Side-chain substitutions in a minibinder against a HEAT repeat protein

The starting design was a 71-residue helical minibinder that lay with its third helix against a HEAT repeat domain-containing protein from Actinomycetes. All structures here were computed, and the effect of each substitution was inferred from those predictions rather than measured.

Target sequence (possibly one domain of the protein): MDVNKVLVRAFVSVVVSIDLTDDEDIDPDVATDILEPAAALFRDLSEEGRREATSLILECAELEENPERRAAILEFPQAIGLLGDD

Starting binder: SEEQVRKLFERLKREFEEQTGGELEISDEEIRKTAREALKKSGGKKVDPLLIRQQLKALKKIARKKRAAAQ

Structure prediction before any mutation:
């Protein structure tokens, strides 16, 4: 597995874990402060970069055994604006 | 912009009512405040759906606290 695949997999794991954590355990305002700068980085990707990032993220879903986490990963490209309706 | 605030307000209000089934109450003023703050954190740009989910959690938390205080 190359470095980019490892980095995307690690990033997606962290974001999905934050996203699925109850608001009693992670303050949503704190979660937003953590997540917004990371999501903003994806806005600078070219169309080709967005396709590549989407492909790498969807590969993570294939490796995820937990159904709830897999569903969140599958929604992730849309959730951060990679699919072009911006 | 005020148009972006209005659009985010409408989405948050709709989804809040859908997710809570009307069992929690939240004022329009609180939803609008949340929308303005979310857009400010995004630099006045579009708020991604991932972040909208966090704003909905924040609104639910506020509504639950207000309900508990009234009991």

Near the beginning of helix 3, the binder's Pro49, Leu50 and Leu51 covered a largely hydrophobic patch that included target Val15, Leu35, Ala79 and Ile80. Farther along, binder Gln54, Gln55 and Ala58 met target Ala31, Thr32 and Pro28, respectively. Around them, binder Lys41, Lys46, Arg53 and Arg64 formed salt bridges with target aspartates.

1. With Q55N, the binder was predicted to rank far below the starting design. Gln55, on helix 3, had hydrogen-bonded to target Thr32, and the asparagine candidate could not be placed reliably on the target. Asparagine keeps the amide but is a methylene shorter, so it may simply have lacked the reach.

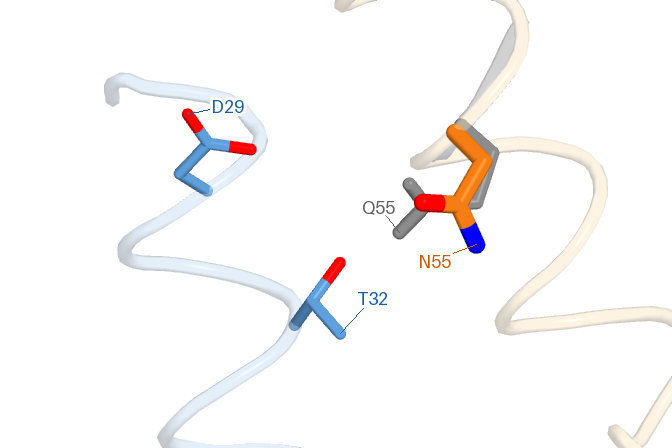
Q55N beside target Asp29 and Thr32, with the old side chain in gray, the new one in orange and target residues in blue. Dashes in these pictures mark polar contacts in a single prediction; the discussion ignores those that don't recur across predictions.

2. For the L50I candidate, the expected strength of binding shrank relative to the start. Binder Leu50 had nestled among target Val15, Asp19, Leu35, Ala79 and Ile80, with a backbone-to-backbone hydrogen bond to Ala79. Isoleucine gave no dependable pose. It is just as hydrophobic but branches closer to the backbone, which suggests that shape mattered in this pocket.

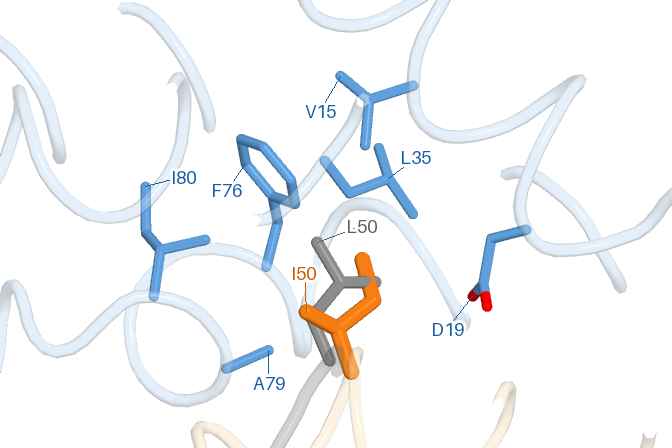
L50I among target Val15, Asp19, Leu35, Phe76, Ala79 and Ile80.

3. Q54V came back with predicted affinity sharply down, leaving the starting design as the current lead. Gln54 had rested against target Ala31 from helix 3, and with valine the binding mode became uncertain. A short, beta-branched residue may have filled that space poorly, and valine is also less comfortable in a helix.

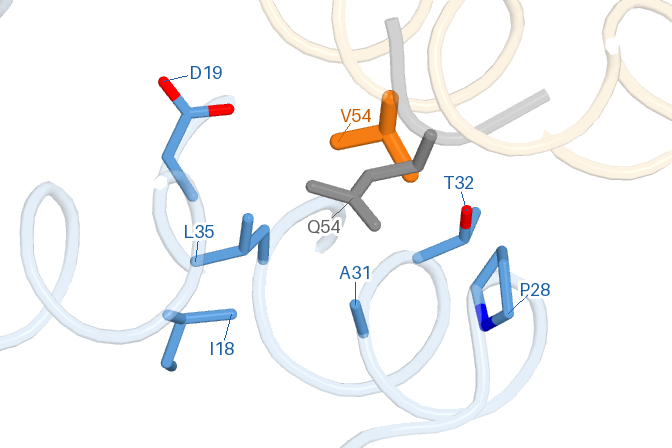
Q54V with target Ala31 and its surroundings, including Pro28, Thr32 and Leu35.

4. The bottom line on K45H was improved predicted binding. In the loop before helix 3, Lys45 had made no lasting target contact, whereas histidine lay against target Arg43. A mostly neutral ring is plausibly a better neighbor for arginine than another positive charge. The gain came even though Arg43 lost its hydrogen bond with the binder's Lys46 backbone and its salt bridge with binder Asp48. This candidate became the current lead.

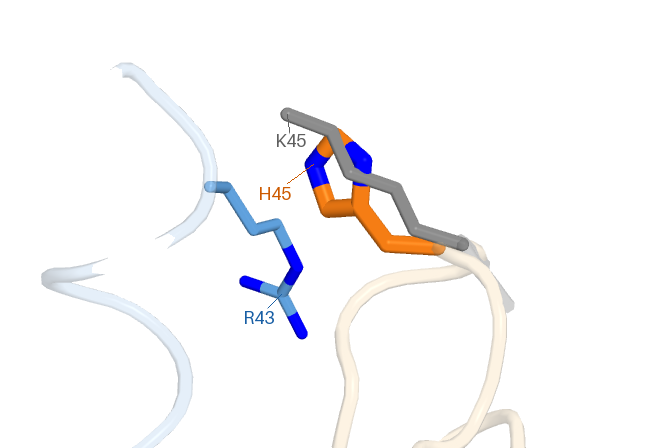
K45H next to target Arg43.

5. With L51K, the binder fell far below the current lead in predicted binding. Leu51, on helix 3, had leaned on target Thr32, Leu35 and Glu36, and the lysine candidate found no convincing placement. Although Glu36 offered a possible charge partner, the cost of partly burying an amino group beside Leu35 probably outweighed it.

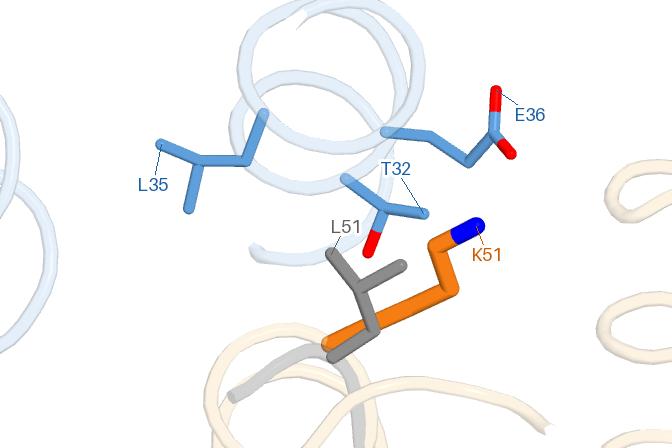
L51K laid onto the earlier design's pose, near target Thr32, Leu35 and Glu36.

6. For K46E, the modelled strength of binding dropped steeply. In the current lead, the binder's loop residue Lys46 had formed a salt bridge with target Asp85 and a hydrogen bond to its backbone. The glutamate complex was too uncertain to read, but repulsion from the target's acidic tail, Asp85 and Asp86, is a reasonable explanation.

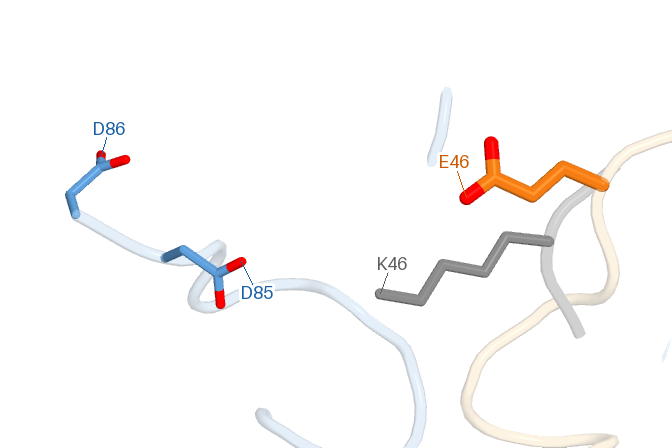
K46E alongside target Asp85 and Asp86.

7. E37K registered as a step up in predicted affinity. Glu37, on helix 2, had no regular partner on the target, while lysine formed a salt bridge with target Asp29. Reversing the charge probably helped by adding an attraction and removing a like charge near an acidic surface. E37K joined K45H in the current lead.

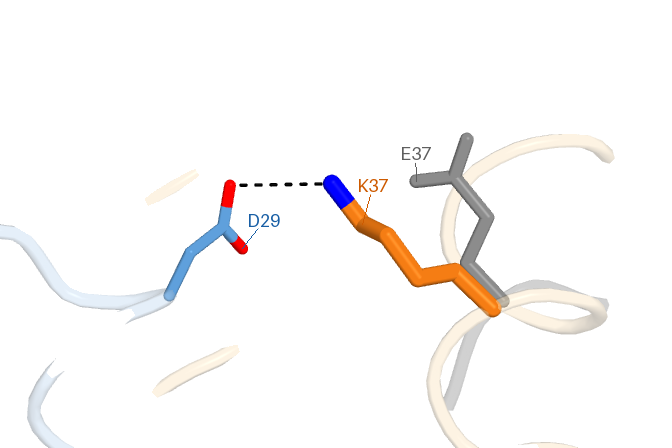
E37K with target Asp29.

8. The verdict on S42D was much poorer predicted binding. Ser42, on helix 2, had only grazed target Glu36 and Arg43, and the aspartate candidate had no well-defined pose. Aspartate could in principle pair with the arginine, but repulsion from the glutamate may have dominated.

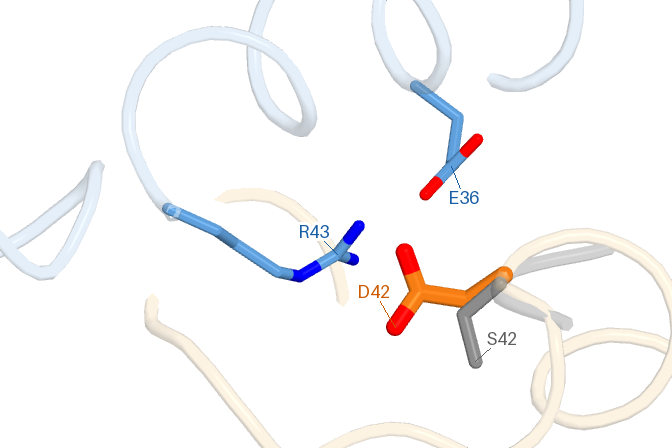
S42D laid onto the earlier design's pose, near target Glu36 and Arg43.

9. With Q54W, the candidate was expected to bind far less well than the current lead. Where glutamine had touched target Ala31, tryptophan also reached Ile18, Asp19, Pro28 and Leu35 and hydrogen-bonded to Asp19. However, binder Leu50 lost target Val15, and binder Lys57 lost its hydrogen bond to the backbone of target Thr21. The large ring seems to have gained its contacts by unsettling its neighbors. Taken with Q54V, this pointed to a site suited to a slender, flexible side chain.

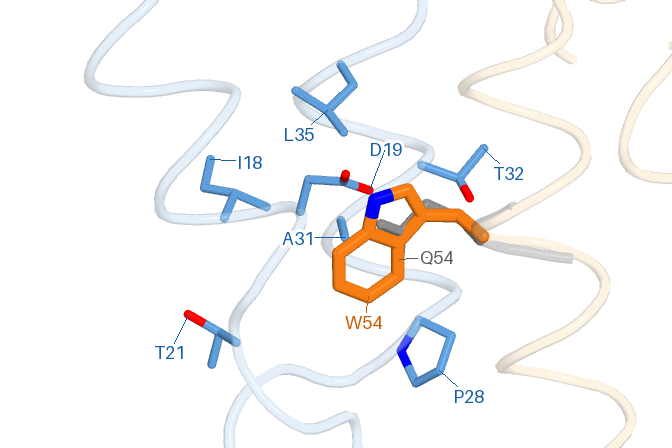
Q54W amid target residues including Ile18, Asp19, Pro28, Ala31 and Leu35.

10. For R64E, the computed strength of binding shrank greatly. Arg64, toward the far end of helix 3, had formed salt bridges with target Asp23 and Glu24 in the current lead. Glutamate kept no persistent contact, presumably because that acidic stretch now repelled it.

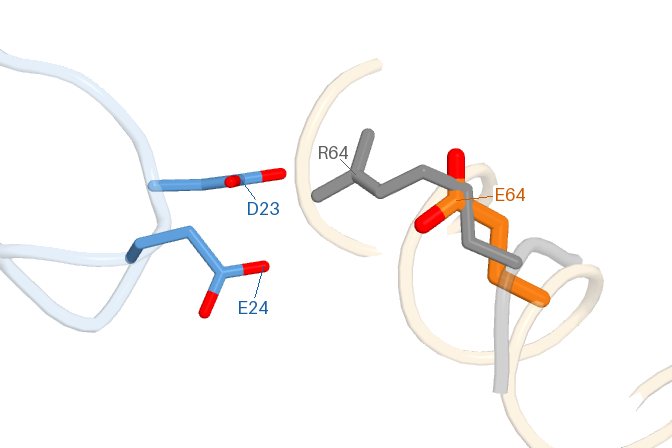
R64E near target Asp23 and Glu24.

11. D48P came back with predicted affinity up. Both aspartate and proline sat against target Ile80 from the loop just ahead of helix 3, and binder Leu51 lost its contact with target Thr32, so the contacts alone did not explain the gain. Proline may have stiffened the entry to the helix or given Ile80 a less polar neighbor, and the aspartate had already lost its salt bridge to target Arg43. D48P was carried forward with K45H and E37K.

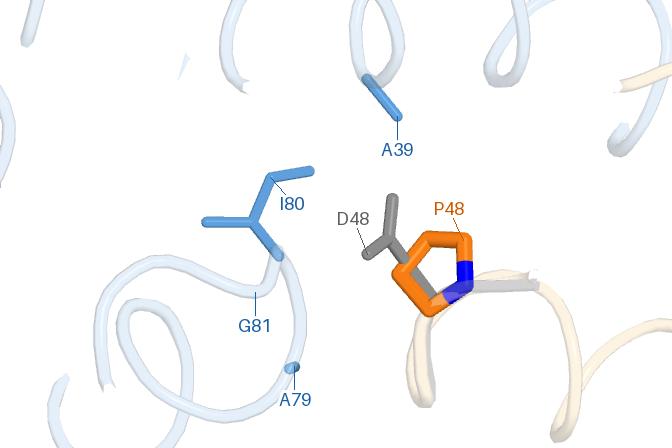
D48P with target Ala39, Ala79, Ile80 and Gly81.

12. The upshot of R11N was essentially unchanged predicted binding. Arg11, on helix 1, had only brushed target Asp86, and asparagine made no consistent contact. The position apparently contributed little to the interface, and the substitution was not kept.

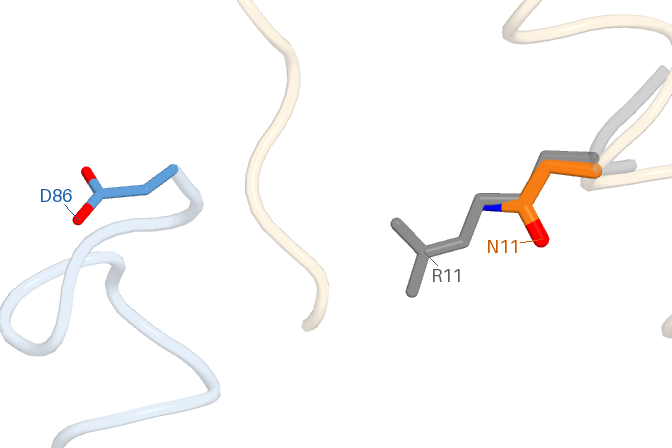
R11N and target Asp86.

13. With L51K, now tested on the updated lead, the binder was again predicted to rank far lower. Binder Leu51 had by then been touching only target Leu35 and Glu36, yet lysine once more left the pose unresolved. The intervening substitutions had evidently not relaxed the preference for leucine over a charged side chain here.

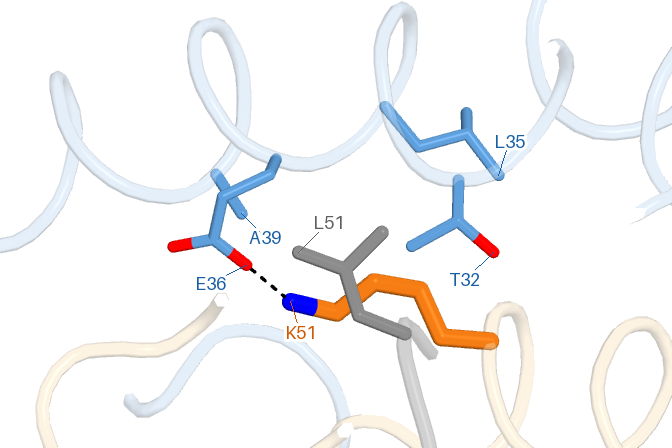
L51K beside target Thr32, Leu35, Glu36 and Ala39.

14. For K57L, the expected strength of binding fell a long way. From helix 3, Lys57 had hydrogen-bonded to the backbone of target Asp19 and Thr21 while lying against Asp23 and Pro28. Leucine kept only the Pro28 contact, and binder Leu51 regaining target Thr32 did not compensate. The likely loss was lysine's amino group, which can donate hydrogen bonds to backbone carbonyls as no hydrocarbon side chain can.

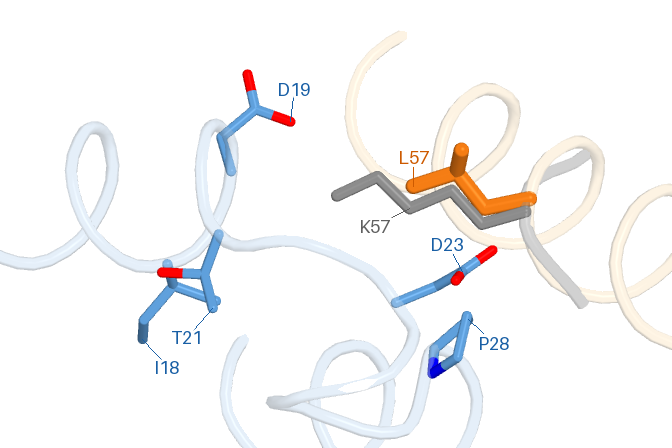
K57L with target Ile18, Asp19, Thr21, Asp23 and Pro28.

15. A58K registered as roughly flat in predicted affinity. Ala58, on helix 3, had touched target Pro28, and lysine kept that contact while adding a salt bridge to target Asp29. Binder Lys37 already paired with that aspartate in the current lead, so a second lysine may have had little to add. Alanine stayed.

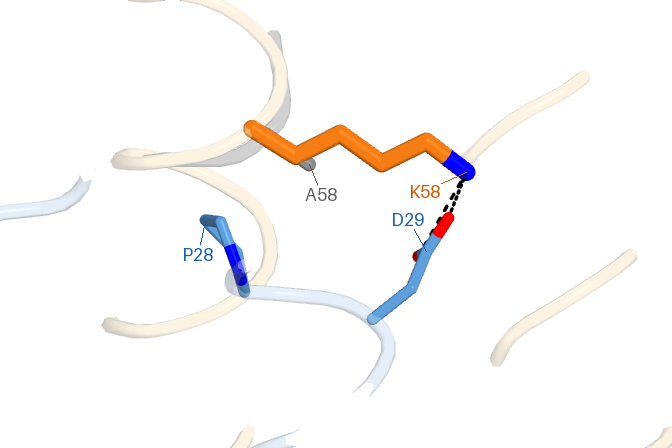
A58K next to target Pro28 and Asp29.

16. The bottom line on S42H was poorer predicted binding. In place of serine's glancing contacts from helix 2, histidine hydrogen-bonded to target Glu36 and Arg43 and pressed against Glu36 and Ala40. Those added contacts did not account for the decline. Since aspartate had also fared badly, the position may have had little tolerance for anything larger than serine, which was retained.

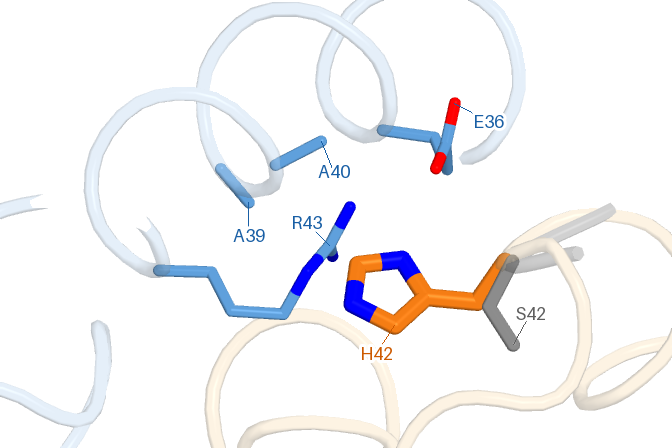
S42H among target Glu36, Ala39, Ala40 and Arg43.

The best design of the series carried E37K, K45H and D48P. It ranked far above the start in predicted binding, and its interface was modelled with confidence.

Final binder: SEEQVRKLFERLKREFEEQTGGELEISDEEIRKTARKALKKSGGHKVPPLLIRQQLKALKKIARKKRAAAQ

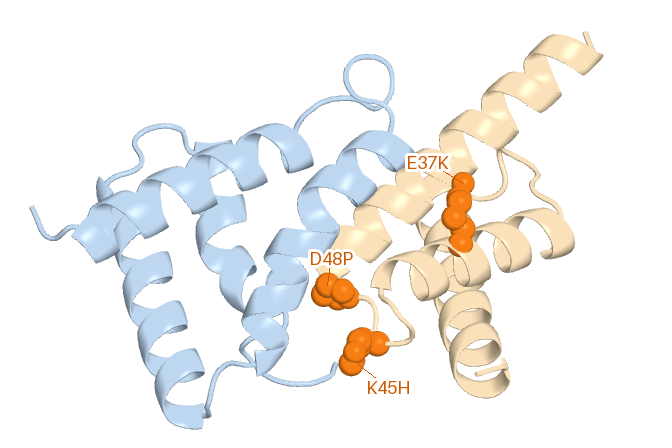
The final complex, with the target in pale blue, the binder in pale orange and the E37K, K45H and D48P side chains as orange spheres.

For this target, the predictions favored an interface built on binder helix 3. That meant leucines at 50 and 51 on the patch around target Val15, Leu35 and Ala79, glutamines at 54 and 55 against target Ala31 and Thr32, and a lysine at 57 able to reach the target backbone at Asp19 and Thr21. In the binder's preceding loop, they preferred histidine at 45 beside target Arg43 and proline at 48 beside target Ile80.

Around that center, they favored positive charge, with binder Lys37, Lys46 and Arg64 facing target Asp29, Asp85 and Asp23, respectively. Binder Lys41 and Arg53 likewise paired with target Asp33 and Asp19, though neither was varied. The binder changes they disfavored were acidic residues at 42, 46 or 64, lysine at 51, beta-branching at 50 or 54, extra bulk at 42 or 54, a shorter amide at 55 and a nonpolar side chain at 57. Extra contacts alone were a poor guide, since the candidates that added them at 42, 54 and 58 gained nothing in predicted binding.